# Substitutions in a minibinder against an archaeal lipoate–protein ligase

The starting design is an 86-residue minibinder that lays its second strand alongside a strand of the target, an archaeal lipoate–protein ligase (possibly just one domain of it). The structures and binding effects described here are predictions drawn from computer models of the interface, and none has been measured.

Target sequence: MVNTKVELHNGSIISVQFTGDFFLHPEELIETIESSLIGKRLGDDDLAQTIDHVLQGHNAQLIGASAQDFARVIMEASQ

Starting design: GRVIRVRLDVPVKRPLGPVAYPGDNPNVRSKLETVLNEDGSVEAYAYVYIDDDEPEARISDDEVERIVDRAVEKFKEYIRLMNALQ

The binder's P18, A20, G23 and P26 hydrogen-bond to the target through their backbone. Its V19 and Y21, together with K74, F75 and Y78 from its helix, gather around the target's F23. To either side, the binder's R70 and R29 form salt bridges with the target's D21 and E34.

Each step makes a substitution in the incumbent, meaning the best design so far, and is judged against it.

## Step 1: V19→A

The binder's V19, on strand 2, packs against the target's F23. Placed in the incumbent, V19→A is predicted to shift binding unfavorably, so valine stays.

Alanine only grazes the target's L24, H25 and E27, and the packing on F23 is gone. Valine's branched side chain probably supplies both the reach to that ring and a preference for strand geometry.

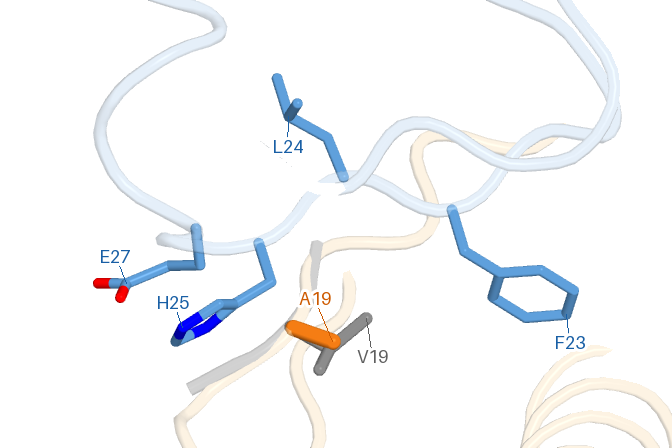
V19→A beside target F23, L24, H25 and E27, with the old side chain in gray, the new one in orange and target residues in blue. These views use one predicted model apiece and draw its polar contacts as dashes; only those that persist from model to model count as bonds in the text.

## Step 2: R29→N

On strand 3, the binder's R29 lies against the target's I30 and forms a salt bridge with E34. The prediction is that the R29→N variant will lose affinity, and arginine is retained.

Asparagine makes no lasting contact with the target. Elsewhere, the binder's P18 trades its backbone hydrogen bond with target E27 for packing, and its P22 leaves target T19. A short, neutral side chain seems unable to replace arginine's reach and charge beside this acidic helix.

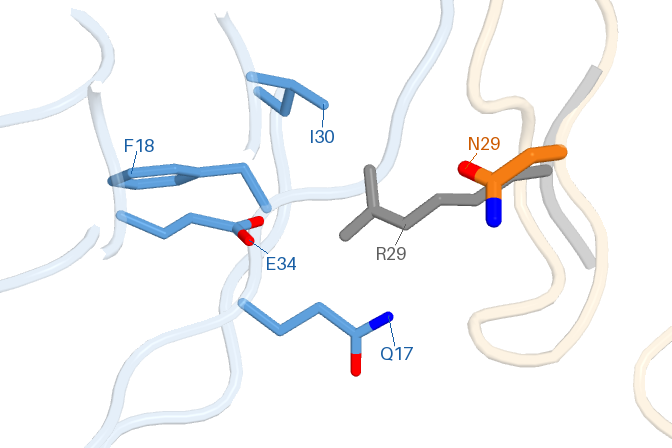
R29→N with target Q17, F18, I30 and E34.

## Step 3: R70→L

R70, in the binder's helix, pairs with D21 in a target loop. Compared with the incumbent, R70→L comes out better in predicted binding, and this variant becomes the new incumbent.

Leucine has no steady partner on the target. The binder's P26 gains packing on target T19, while its R29 loses packing on target I30. These changes do not clearly explain the gain, though they suggest that the salt bridge is dispensable in this setting.

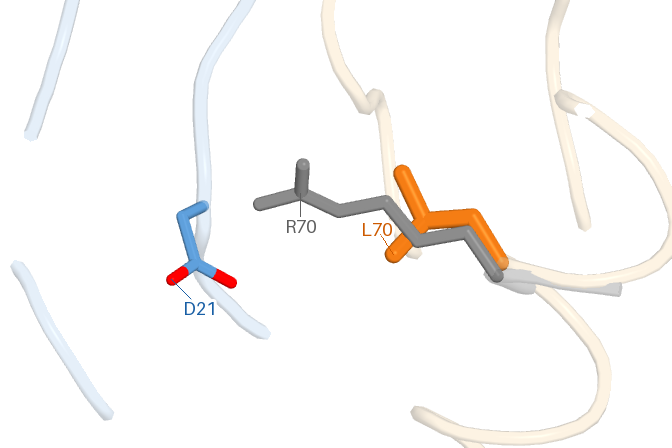
R70→L with target D21.

## Step 4: V19→G

Here glycine replaces the binder's V19, which rests on the target's F23. The V19→G variant of the binder loses a great deal of predicted affinity and is set aside.

The model cannot place this variant on the target with confidence, so there are no new contacts to interpret. The result extends the trend seen with alanine. Glycine removes the side chain altogether and probably loosens the strand that pairs with the target.

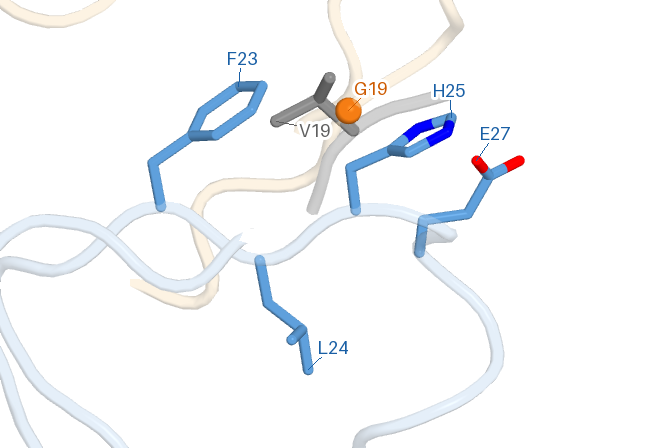
V19→G with target F23, L24, H25 and E27.

## Step 5: P22→Y

The binder's P22 sits in the loop after strand 2, against the target's T19 and F22. After P22→Y, the binder is expected to hold the target far more loosely than the incumbent does. Proline stays.

Tyrosine makes a backbone hydrogen bond with target F22, packs on F22, L24 and I30, and hydrogen-bonds to the backbone of E27. However, the binder's P18 and P26 lose their backbone bonds to target E27 and Q17. Fitting the large, polar-tipped ring may disturb the surrounding interface, so added local contacts need not mean better binding.

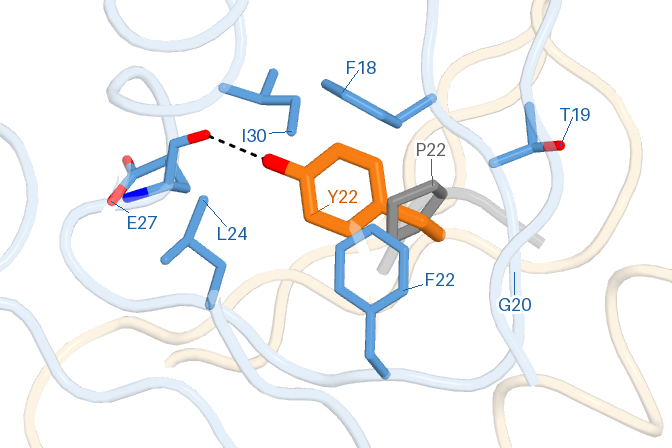
P22→Y with target F18, T19, G20, F22, L24, E27 and I30.

## Step 6: P22→F

Phenylalanine now replaces the same binder proline, which touches target T19 and F22. In the incumbent, P22→F leaves predicted binding about where it was, and it is not carried forward.

The new residue makes the same backbone bond as tyrosine and packs on the same target residues, F22, L24 and I30. The binder's P18 and P26 also lose the same bonds, so those losses alone cannot explain tyrosine's result. The likelier culprit is its hydroxyl, which may be costly to fit into this largely nonpolar patch. With phenylalanine, gains and losses appear to cancel.

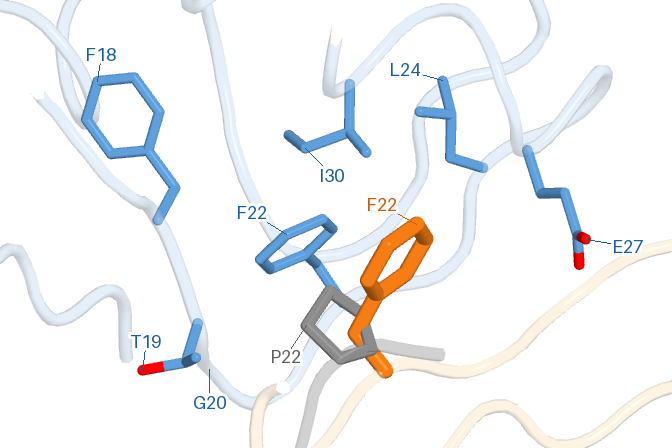
P22→F with target F18, T19, G20, F22, L24, E27 and I30.

## Step 7: A20→N

The binder's A20, on strand 2, pairs backbone to backbone with the target's L24 and packs on E27. The model indicates that the A20→N variant will lose much affinity, so the incumbent stands.

Asparagine keeps both interactions, and the binder's P18 adds packing on target E27. The contacts therefore do not account for the loss. Possibly the amide sheds water without finding a partner, or asparagine's weak strand preference takes a toll.

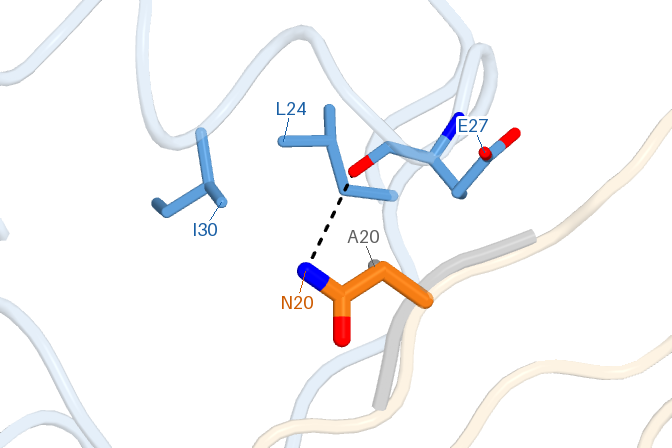
A20→N with target L24, E27 and I30.

## Step 8: G23→L

G23, in the binder's loop, makes a backbone hydrogen bond with the target's G20. Set against the incumbent, G23→L is computed to bind far worse and is dropped.

Leucine merely brushes target T19 and G20, without the backbone bond, and the binder's P26 loses its packing on T19. New contacts from binder Y21 to target F22 and from binder D24 to target N3 apparently do not compensate. Glycine probably allows a close approach or a backbone shape that leucine cannot adopt.

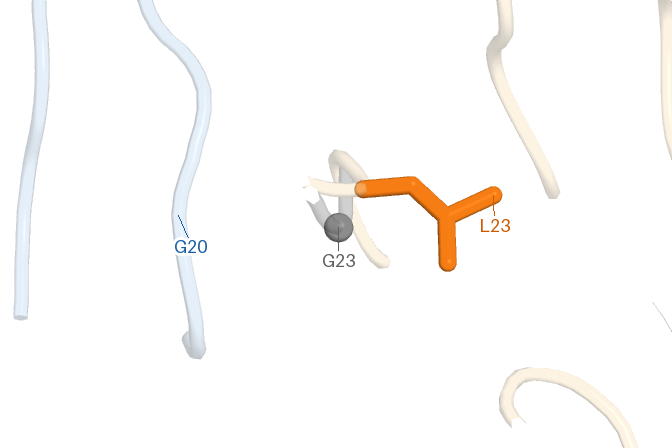
G23→L with target G20.

## Step 9: K76→R

The binder's K76 lies in the helix and has no regular contact with the target. The K76→R variant keeps roughly the same predicted affinity, and lysine remains.

Arginine finds no steady partner either, although the binder's R29 regains packing on target I30. A neutral result is reasonable for a swap that preserves charge away from the interface.

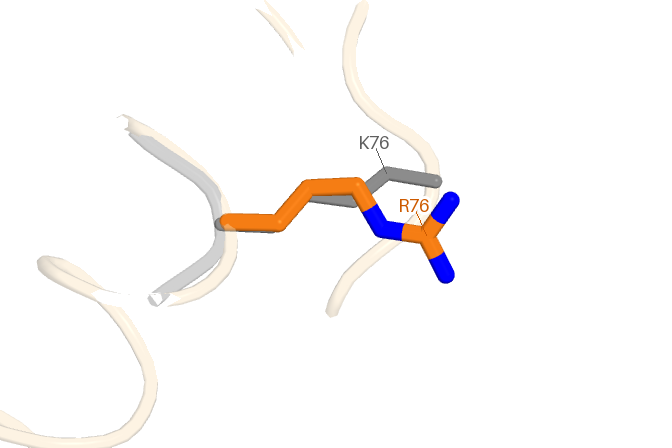
K76→R, with no target residue close enough to be drawn.

## Step 10: A20→H

Histidine replaces the binder's A20, which bonds to the backbone of target L24 and rests on E27. After A20→H, the binder is predicted to hold the target far more tightly than the incumbent does. The new incumbent carries both H20 and L70.

Histidine preserves alanine's interactions and also reaches the target's I30. The binder's P22 gains packing on target G20, and its R29 forms a salt bridge with target E27. The flat ring plausibly fills space against the target's helix that alanine leaves empty, while its polar nitrogens suit the neighboring glutamate. Asparagine does not pack on I30, which suggests that shape and reach matter more here than polarity alone.

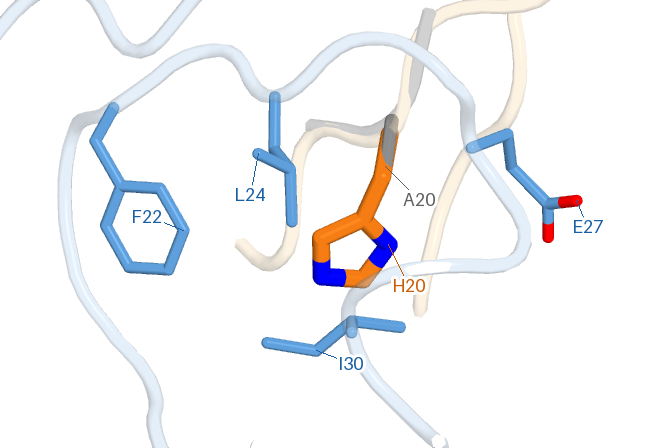
A20→H with target F22, L24, E27 and I30.

## Step 11: K31→R

The binder's K31, on strand 3, packs against the target's E27. Introduced into the incumbent, K31→R leaves modelled binding essentially unchanged, so lysine is kept.

Arginine lies against E27 in the same way. Either long, positive side chain seems adequate beside this glutamate.

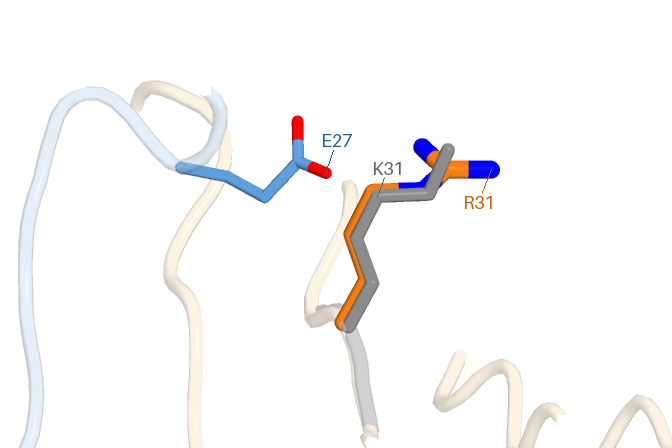
K31→R with target E27.

## Step 12: Y78→W

From the binder's helix, Y78 packs on the target's F23 and I63 and hydrogen-bonds to Q61. The calculation suggests that the Y78→W variant will lose considerable affinity, and it is not adopted.

Tryptophan packs on F23, Q61 and I63 but lacks the hydrogen bond, while the binder's Y21 picks up target F22. The site probably favors tyrosine's narrower ring and well-placed hydroxyl. This substitution cannot separate the cost of the lost bond from that of the added bulk.

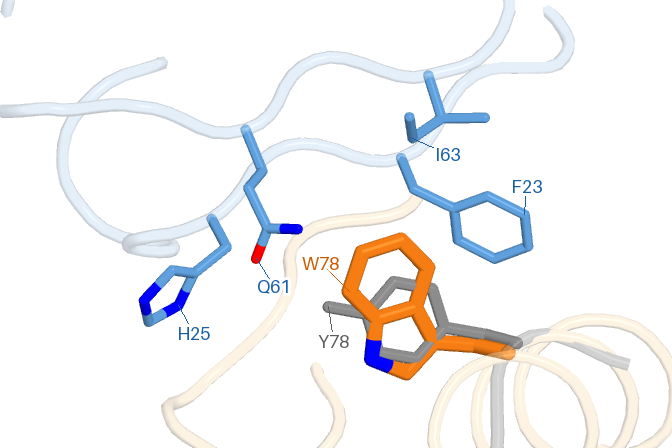
Y78→W with target F23, H25, Q61 and I63.

## Step 13: P22→A

In the present incumbent, the binder's P22 packs on target T19, G20 and F22. Relative to that design, P22→A is worse in predicted binding, so proline stays.

Alanine only skims target F18, T19, G20 and F22, although the binder's H20 gains packing on F22. Since phenylalanine is tolerated in an earlier incumbent, proline's rigidity may not be essential. The position more likely needs enough nonpolar surface to meet the target.

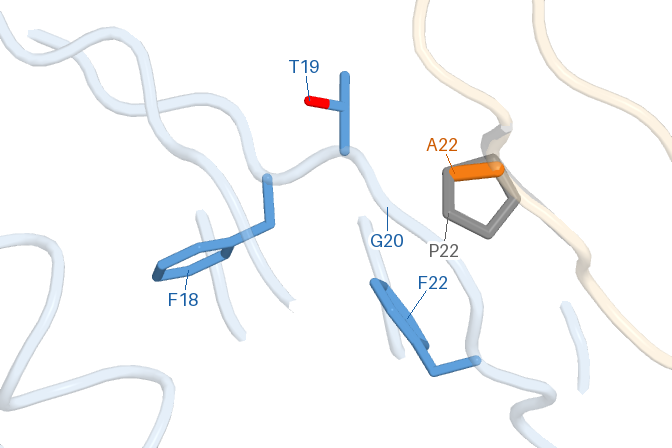
P22→A with target F18, T19, G20 and F22.

## Step 14: F75→A

F75 is one of the binder's helix residues that touch the target's F23. The F75→A variant is expected to keep about the same affinity, and the incumbent retains phenylalanine.

Alanine no longer reaches the target. The binder's Y21 loses its hold on target D21, and its P26 loses the bond to Q17. Meanwhile, binder H20, P26 and R29 gain contacts with target F22, K5 and E34, respectively. These shifts may offset one another, or F75 may simply contribute little to binding.

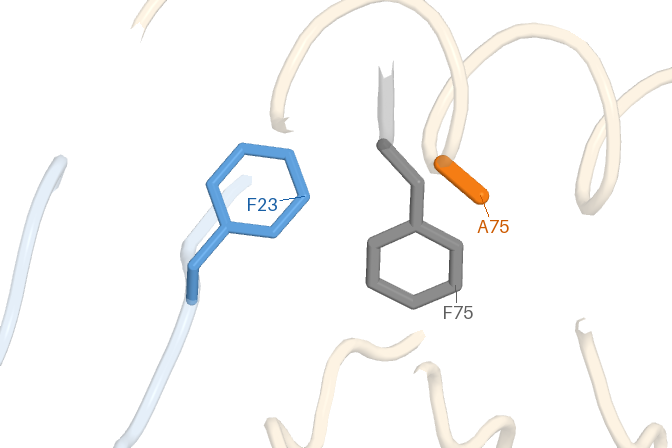
F75→A with target F23.

## Step 15: Y21→L

The binder's Y21, on strand 2, packs on the target's D21 and F23 and hydrogen-bonds to D21. After Y21→L, the binder's predicted hold is far looser than the incumbent's, and tyrosine is retained.

No reliable bound arrangement emerges for this variant. Leucine lacks both the aromatic ring and the hydroxyl. Because Y21 loses its D21 contacts in the previous step with no overall penalty, the ring against F23 may be the more important feature.

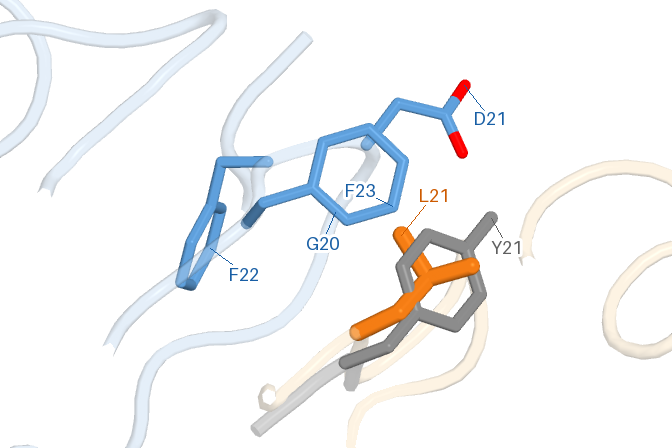
Y21→L with target G20, D21, F22 and F23.

## Step 16: L70→R

The binder's L70 has no steady target contact, and this substitution restores the starting arginine. Placed in the incumbent, L70→R shifts predicted binding favorably and is carried forward.

Arginine again forms a salt bridge with target D21, while the binder's K74 loses its own bridge to that residue. The binder's H20 gains packing on target F22, its P22 leaves target G20, and its D24 comes close to the like-charged D21.

A positive partner suits that aspartate, yet step 3 favors the opposite exchange. The two backgrounds differ only at binder position 20, so the preference may depend on H20, or it may reflect variability in the predictions. The salt bridge alone cannot explain both results.

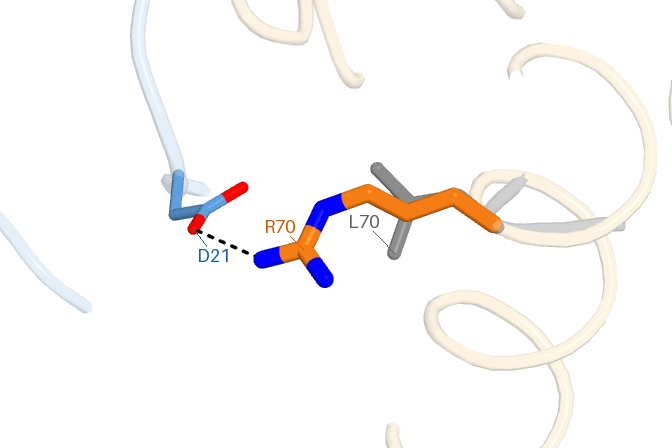
L70→R with target D21.

## The resulting design

The best design overall has this sequence: GRVIRVRLDVPVKRPLGPVHYPGDNPNVRSKLETVLNEDGSVEAYAYVYIDDDEPEARISDDEVERIVDRAVEKFKEYIRLMNALQ

With position 70 back to arginine, it differs from the start only by A20→H. It is predicted to bind far better than the starting design, and its interface is modelled with confidence.

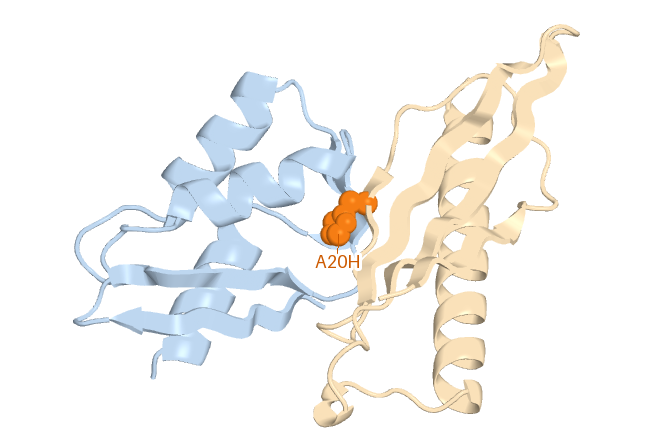
The final complex, with the target in pale blue, the binder in pale orange and the side chain that differs from the start as orange spheres.

## What this target wants from a binder

The predictions favor a binder strand that pairs with the target's backbone around L24 and presents well-fitted side chains along its length. On the binder, that means valine at 19 and tyrosine at 21 against target F23, with histidine at 20 reaching target F22, E27 and I30. The following loop does best with proline or phenylalanine at 22 and glycine at 23.

Around this core, the predictions favor binder Y78 against target F23, Q61 and I63, and binder R29 beside the target's acidic helix. Arginine is preferred at binder position 70 when H20 is present, though that lesson is less secure. Lysine and arginine serve equally at 31 and 76, and 75 tolerates alanine.

The binder changes to avoid, by these predictions, are shrinking V19, placing asparagine at 20 or 29, replacing Y21 or G23 with leucine, putting tyrosine or alanine at 22, and enlarging Y78 to tryptophan.